Side-chain chemistry at an antibody interface with a DUF2188 domain

A surface that mixes hydrocarbon with charge poses an awkward chemical problem. A binder must cover the nonpolar side chains, yet any charged group or exposed backbone it buries along the way needs a partner to replace the water lost. The site studied here, on a DUF2188 domain-containing protein from Rhodanobacteraceae, was of this kind, and the binder was an antibody Fv. All structures and effects on binding came from computation rather than measurement.

Target sequence: MVVYTLKQADDGQWSICRLGMPLFTQMQLSPAIKLAREVARDEHHRNGQPTSVEMRGLGSLMRLAHFDRAAGTTAA

Starting design: VH: EVQLVESGGGLVQPGGSLRLSCAASGFNFSNYFMSWVRQAPGKGLEWVATILQPLGRTYYLDSVKGRFTISRDSSKNTLYLQMNSLRAEDTAVYYCAPRRNGAFAYWGQGTLVTVSS VL: DIQMTQSPSSLSASVGDRVTITCKASQNIDDYLAWYQQKPGKAPKTLIYLASSLHTGVPSRFSGSGSGTDFTLTISSLQPEDFATYFCLQSDDRPYTFGQGTKVEIK

Structure prediction before any mutation:
Amino acid sequence: MVVYTLKQADDGQWSICRLGMPLFTQMQLSPAIKLAREVARDEHHRNGQPTSVEMRGLGSLMRLAHFDRAAGTTAA
Amino acid sequence: EVQLVESGGGLVQPGGSLRLSCAASGFNFSNYFMSWVRQAPGKGLEWVATILQPLGRTYYLDSVKGRFTISRDSSKNTLYLQMNSLRAEDTAVYYCAPRRNGAFAYWGQGTLVTVSS
Amino acid sequence: DIQMTQSPSSLSASVGDRVTITCKASQNIDDYLAWYQQKPGKAPKTLIYLASSLHTGVPSRFSGSGSGTDFTLTISSLQPEDFATYFCLQSDDRPYTFGQGTKVEIK
């Protein structure tokens, strides 16, 4: 499974990481969530791998989306 | 100061090829979805292609998929569009347009591509 | 594909007028809408992103509102430099699509 993680940087802005690698940085939260969901969905459609989007905040992990089967979307 | 300078446009016959370039400076190149947007003469704007960095994942308008290839050289802060099998309907000004936060934040001056039958 | 329909296609106005331009999406796009200004022979200029957020350097007489399917660009007091064509863009789903444009002309 491929996991996209939203992390807040020290300056309060957001980044999207894929498998520990930062892809996009210095984003506002709403656009970051939207982008992470889009790229996770697209990766699943391209290669069939299950994907999810998670956000790390306040000491916990929240799943924002999950793409596992054709046309199916699970969001938190 | 943000600068985006497109080049490589010109006149080409149908079925021909062109390679567009966009030299970028004044912003963090790797932190934007580098995109091409085109405008036919007297017409509206049309999104053509986007490359996500650093993944290198690409997205295309359906009518250009398989004919156009978006790419970049991050060491040179340069975006490319290889256009093959050109058609008359591809005639347009092509803008380099970095996208972030749901919008094309900056726009180059454009380069004109004319496909004459 | 998401179709974006702008109204009106053109309008005539005087300096100082309040101008309102609307954009309607063929489906819910939440707040993923931007507004652009374009003058003849020039590249577009970004005005508004995420429906209501003012882009850096844009005068405060420009404002955006709306969510879902119905969006509005307002120019509170039209200035001579505001005579141009205005476009909306949806960025909710690919292909990203623009409205057909609204030309604002001198009365």

Residues are numbered sequentially along each chain, not by an antibody convention. Binder residues are labelled heavy or light, and those without a chain label belong to the target.

The site ran from strand residues Leu23 and Phe24, through a loop spanning Thr25 to Gln28, onto a helical stretch. There the nonpolar Pro31, Leu35 and Val39 lay among the charged Lys34, Glu38, Asp42, Glu43 and Arg46, with strand residues Tyr4 and Arg18 nearby. In the starting model, heavy CDR-H1 and CDR-H2 covered the strand, CDR-H2 also reached the far end of the helix, and CDR-H3 met the loop. The light chain lay against Pro31, Lys34 and Asp42. Each trial was made on, and compared with, the best design so far, called the template.

Trial 1. Mutating heavy proline 54 to leucine and heavy arginine 100 to histidine was predicted to be helpful. In CDR-H2, heavy Leu54 rested against Leu23 as the proline had. In CDR-H3, heavy His100 kept the arginine's contact with Gln26, including the hydrogen bond to its backbone, so that bond did not need a long cationic side chain. The new contacts arose elsewhere: heavy Asn101 bonded to the backbone of Gln28, and light Leu50 settled against the same residue. A closer fit along the loop may explain the gain, though neither mutation could be credited alone. Both entered the template.

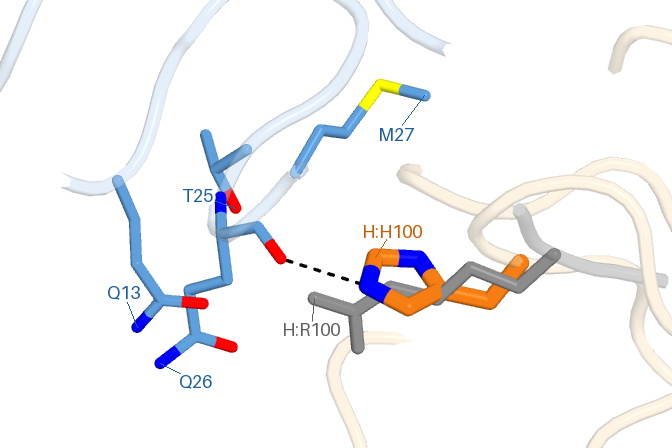
Heavy arginine 100 to histidine beside Thr25, Gln26 and Met27, with the old side chain gray, the new one orange and target residues blue. Throughout, dashed lines are the polar contacts of just the one model drawn; only those that persist from model to model count as bonds in the text.

Trial 2. Changing heavy histidine 100 to lysine and heavy asparagine 101 to tyrosine was predicted to be very harmful. In the template, these neighbors held the backbone of Gln26 and Gln28, and heavy Asn101 also lay against Met27 and Pro31. The variant could not be placed reliably, so its contacts were unknown. An asparagine amide can bond to backbone at short range, whereas a tyrosine ring may have been too large for the space. The template was retained.

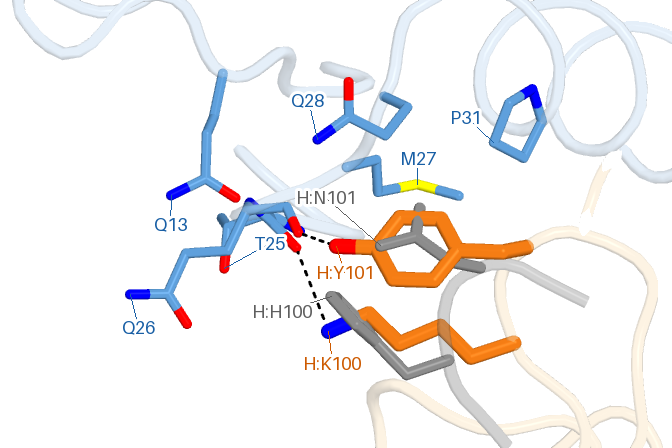
Heavy asparagine 101 to tyrosine and heavy histidine 100 to lysine, with target residues Thr25 to Gln28 and Pro31.

Trial 3. A variant taking heavy histidine 100 to glutamine and heavy asparagine 101 to methionine scored below the template. Again no trustworthy binding geometry emerged. Glutamine can still donate hydrogen bonds, but methionine has no equivalent of the asparagine amide, so loss of the bond to Gln28 was one plausible cause. Neither mutation was kept.

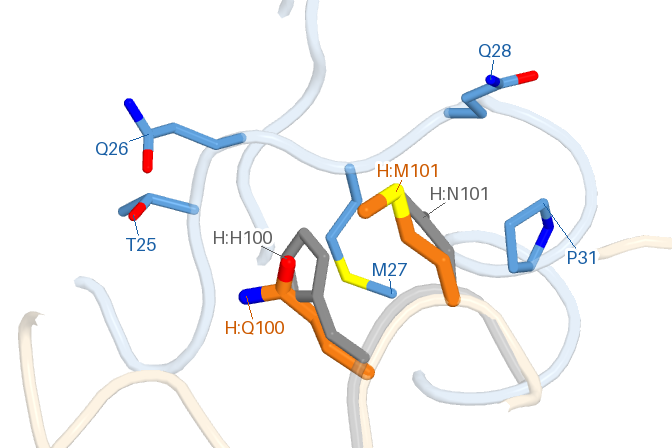
Heavy asparagine 101 to methionine and heavy histidine 100 to glutamine, laid onto the earlier design's pose beside Gln26, Met27, Gln28 and Pro31.

Trial 4. Together, heavy arginine 57 to threonine and heavy glycine 102 to tyrosine were predicted to stabilize the complex. Heavy Arg57, in CDR-H2, had formed a salt bridge with Glu43 and hydrogen bonds to Tyr4 and the Val39 backbone, but it sat near the like charges of Arg18 and Arg46. The threonine merely grazed Arg46. In CDR-H3, where glycine had hardly reached Pro31, heavy Tyr102 lay across Pro31, Lys34 and Leu35 and hydrogen-bonded to Glu38 and the Leu35 backbone. Relief of repulsion, a better-filled interface, or both apparently outweighed the losses, which included heavy Leu55 against Leu23, the backbone bond from heavy Thr58 to Arg46, and some packing of light Asp92 against Lys34. This variant became the template.

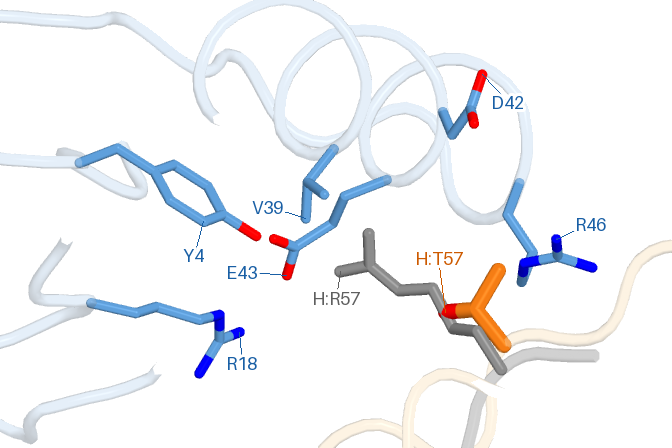
Heavy arginine 57 to threonine, with Tyr4, Arg18, Val39, Glu43 and Arg46.

Trial 5. The single mutation of heavy leucine 54 to arginine was predicted to be harmless, with no clear benefit. The arginine stayed against Leu23, presumably through its aliphatic stem, and added a hydrogen bond to the backbone of Pro22. Such a bond may do little more than replace one made to water. The leucine remained.

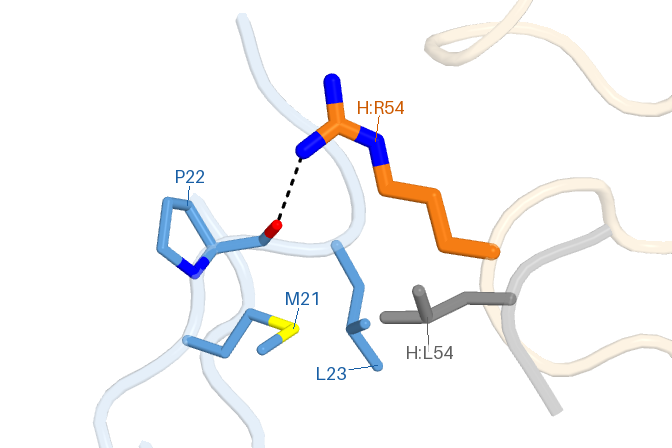
Heavy leucine 54 to arginine, with Met21, Pro22 and Leu23.

Trial 6. With heavy phenylalanine 33 mutated to leucine, the design scored above the template. Both side chains at this CDR-H1 position met Phe24 and Leu35, and the only gain was that heavy Leu55 returned to Leu23. The contacts therefore explained little, although the smaller, branched leucine may have fitted this nonpolar patch more comfortably than a rigid ring. It was carried forward.

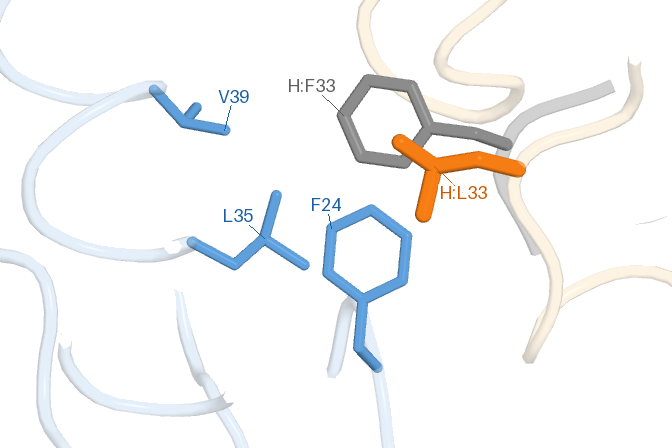
Heavy phenylalanine 33 to leucine, with Phe24, Leu35 and Val39.

Trial 7. Heavy asparagine 101 to tyrosine, paired with light serine 91 to glutamate, was predicted to destabilize the complex severely. Heavy Asn101 had bonded to the Gln28 backbone while touching Met27 and Pro31; light Ser91, in CDR-L3, had only brushed Lys34. A glutamate might in principle pair with that lysine, but the model was too uncertain to show it. All three variants replacing heavy Asn101 had fared poorly, suggesting a need for its small polar side chain, although each carried a second mutation. The template stood.

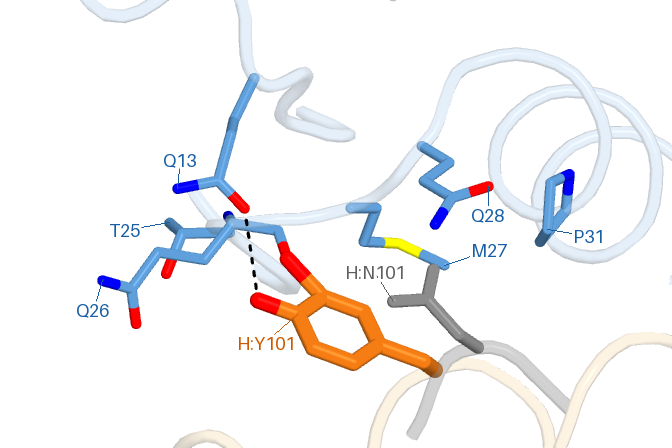
Heavy asparagine 101 to tyrosine, with Gln26, Met27, Gln28 and Pro31.

Trial 8. The combination of heavy leucine 52 to alanine, heavy leucine 54 to phenylalanine and light tyrosine 32 to histidine scored far below the template. The leucines had covered Val39 and Leu23, respectively. Light Tyr32, in CDR-L1, had lain against Pro31 and Lys34 and bonded to the Ser30 backbone. Alanine and histidine would both offer less nonpolar surface, but without a dependable structure the damage could not be apportioned. All three were discarded.

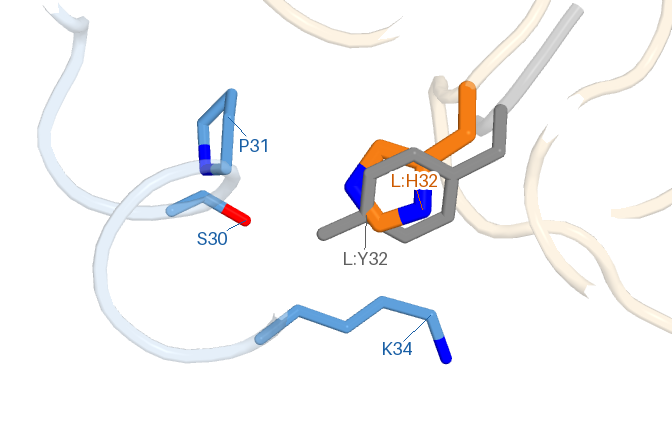
Light tyrosine 32 to histidine, with Ser30, Pro31 and Lys34.

Trial 9. On its own, light aspartate 92 to leucine was predicted to be harmful. This CDR-L3 residue had held Lys34 through both a backbone hydrogen bond and a salt bridge. Leucine preserved the former and lost the latter. Since the two side chains have similar shapes, the result pointed to the negative charge as the useful feature. The aspartate was kept.

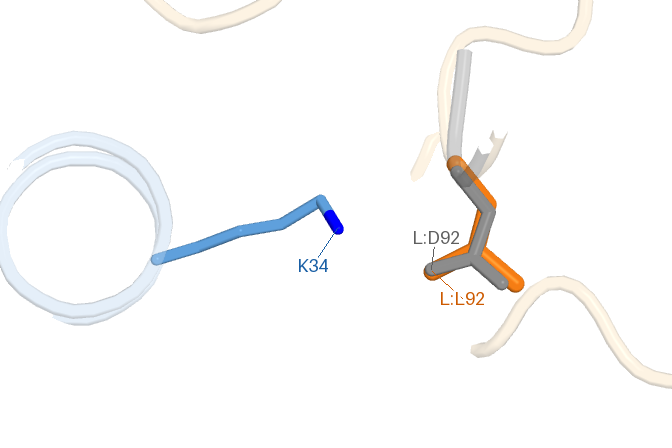
Light aspartate 92 to leucine, with Lys34.

Trial 10. Mutation of light tyrosine 32 to proline was predicted to destabilize the complex. Proline still touched Lys34, but the contact with Pro31 and the hydrogen bond to the Ser30 backbone disappeared. The tyrosine's reach and hydroxyl group thus seemed to matter, though proline may also have strained the loop. The template was unchanged.

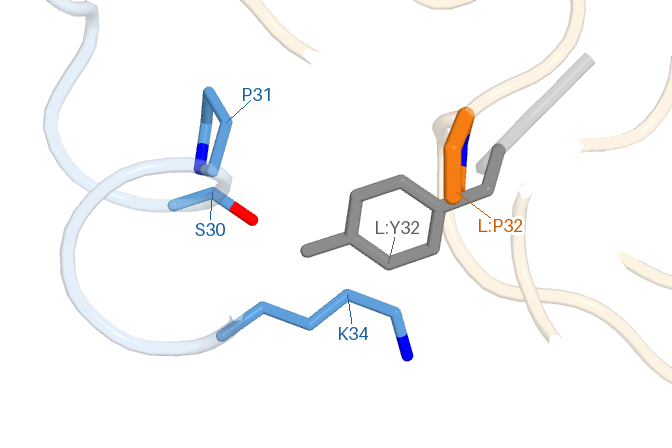
Light tyrosine 32 to proline, with Ser30, Pro31 and Lys34.

Trial 11. Light tyrosine 49 to phenylalanine and light leucine 50 to methionine left the design scoring about level with the template. At framework position 49, removing the hydroxyl turned a hydrogen bond to Gln28 into simple packing. In CDR-L2, light Met50 kept the leucine's contact with Pro31 but not with Gln28. The light chain's hold on Gln28 therefore appeared to contribute little. Neither mutation was adopted.

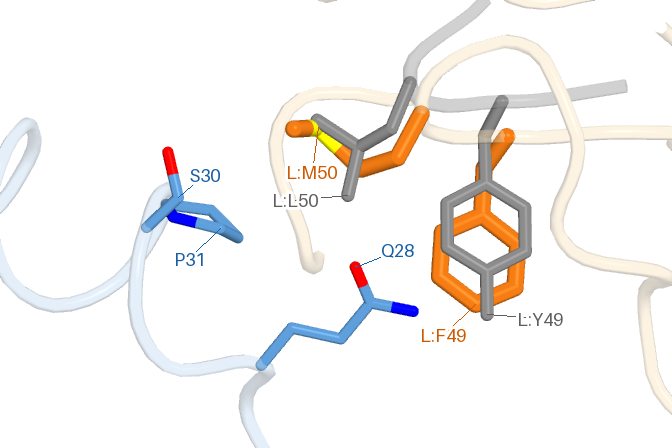
Light leucine 50 to methionine and light tyrosine 49 to phenylalanine, with Gln28, Ser30 and Pro31.

Trial 12. Three mutations, heavy serine 30 to asparagine, heavy leucine 54 to proline and heavy leucine 55 to phenylalanine, were jointly predicted to be helpful. Heavy Asn30 in CDR-H1 remained peripheral, skimming Leu23 and Phe24, and the restored heavy Pro54 kept the contact with Leu23. Heavy Phe55 left Leu23 for Glu43 and Arg46, and its backbone bonded to Arg46. An aromatic ring can lie along the stems of such residues without adding charge. Nearby, heavy Gln53 met Phe24, heavy Leu52 reached Asp42, and heavy Thr57 replaced heavy Tyr59 in hydrogen-bonding to Asp42; light Tyr49 lost its bond to Gln28. The gain probably reflected this reseating of CDR-H2, and all three entered the template.

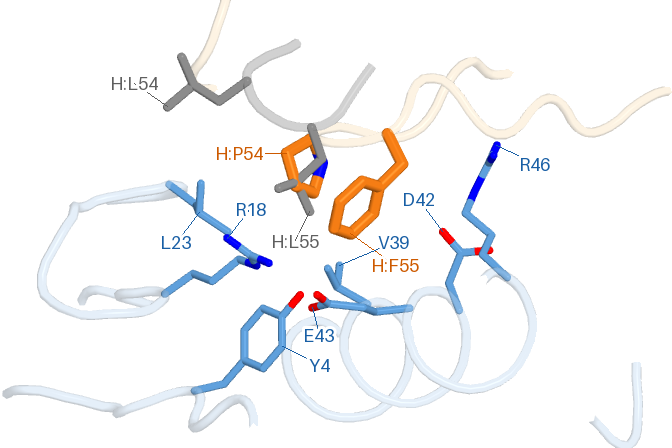
Heavy leucine 55 to phenylalanine and heavy leucine 54 to proline, with Leu23, Asp42, Glu43 and Arg46.

Trial 13. A large destabilization was predicted for heavy phenylalanine 55 to arginine, heavy histidine 100 to tyrosine and light tyrosine 32 to tryptophan. No credible complex was obtained. The first mutation would put positive charge where the ring had met Glu43 and Arg46, risking repulsion from the latter. The others enlarged residues that had bonded to target backbone, heavy His100 at Thr25 and Gln26 and light Tyr32 at Ser30. Any could have been responsible, and none was retained.

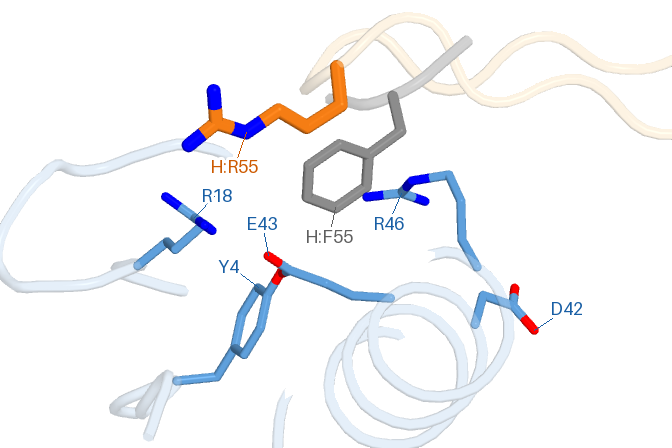
Heavy phenylalanine 55 to arginine, with Arg18, Asp42, Glu43 and Arg46.

Trial 14. Mutating heavy asparagine 31 to valine and heavy tyrosine 102 to leucine gave a design that scored below the template. In CDR-H1, heavy Asn31 had hydrogen-bonded to the side chain and backbone of Thr25, whereas valine made only glancing contacts. Heavy Leu102 still met Pro31 and Lys34 but lost Leu35 and the bond to Glu38. Heavy Phe55 also lost its bond to Arg46, and light Tyr32 released Ser30 and Pro31. Hydrocarbon seemed a poor substitute for hydrogen-bonding groups at one or both positions, and the template was kept.

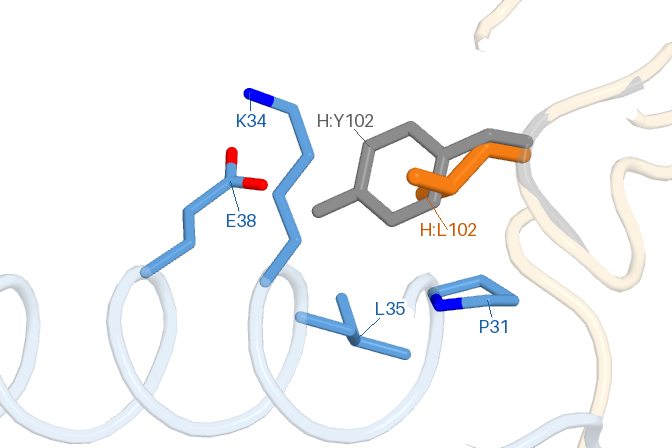
Heavy tyrosine 102 to leucine, with Pro31, Lys34, Leu35 and Glu38.

Trial 15. Heavy tyrosine 59 to lysine and light aspartate 30 to glutamate were predicted to be essentially neutral. In CDR-H2, heavy Lys59 formed a salt bridge with Asp42, which the tyrosine had scarcely reached. Heavy Arg99 paired with Glu38, and heavy Tyr102 bonded to the Lys34 backbone. However, heavy Leu52 withdrew from Val39 and Asp42, and heavy Thr57 lost its bond to Asp42, so gains and losses may have cancelled. Light position 30, in CDR-L1, made no persistent contact in either form. The mutations were not carried forward.

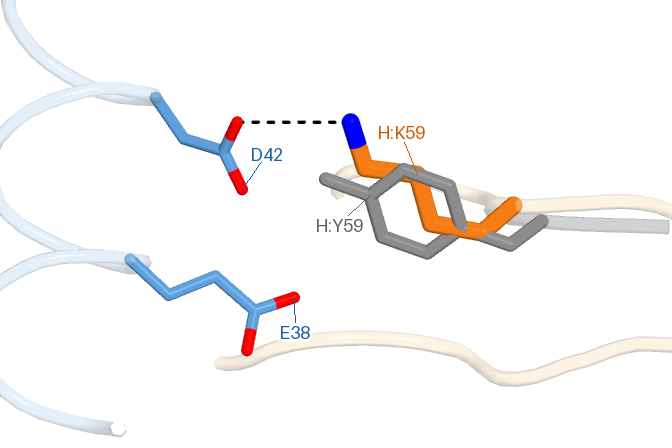
Heavy tyrosine 59 to lysine, with Glu38 and Asp42.

The best design overall was that of trial 12, which scored far above the start and had a confidently predicted interface. It differed only in the heavy chain, at Asn30, Leu33, Phe55, Thr57, His100 and Tyr102.

Final design: VH: EVQLVESGGGLVQPGGSLRLSCAASGFNFNNYLMSWVRQAPGKGLEWVATILQPFGTTYYLDSVKGRFTISRDSSKNTLYLQMNSLRAEDTAVYYCAPRHNYAFAYWGQGTLVTVSS VL: DIQMTQSPSSLSASVGDRVTITCKASQNIDDYLAWYQQKPGKAPKTLIYLASSLHTGVPSRFSGSGSGTDFTLTISSLQPEDFATYFCLQSDDRPYTFGQGTKVEIK

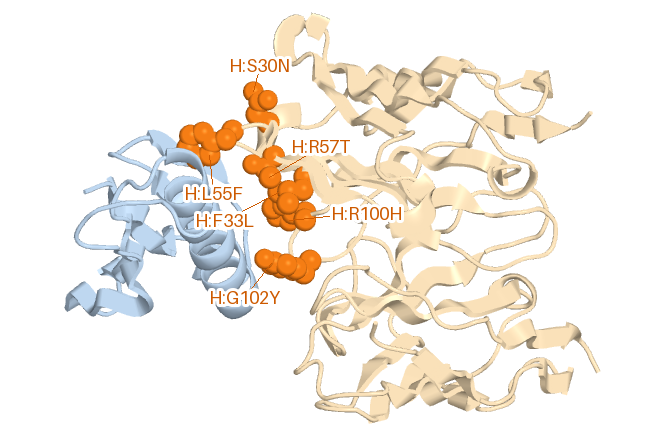
The whole final complex, with the target pale blue, the binder pale orange and side chains that differ from the start as orange spheres.

Along the target's loop, the predictions favored compact hydrogen-bonding side chains: heavy Asn31 at Thr25, heavy His100 at the backbone of Thr25 and Gln26, and heavy Asn101 at that of Gln28. Near the start of the helix they favored tyrosines, heavy Tyr102 and light Tyr32, which covered Pro31 and Lys34 while also making hydrogen bonds, with an acid at light 92 to pair with Lys34. Leucine at heavy 33 suited Phe24 and Leu35 better than phenylalanine. At the helix's far end, the preferred arrangement was uncharged, with heavy Leu52 over Val39, heavy Phe55 against Glu43 and Arg46, and heavy Thr57 bonding to Asp42 and Arg46. Light Arg94 paired with Glu38 but was never varied.

The firmest predictions came from single mutations, which supported heavy Leu33, light Tyr32 and light Asp92. Combined mutations argued more tentatively against bulky residues at heavy 100 and 101, purely nonpolar ones at heavy 31 and 102, and positive charge near Arg18 and Arg46. Added polar contacts at heavy 54 or 59 brought no predicted advantage.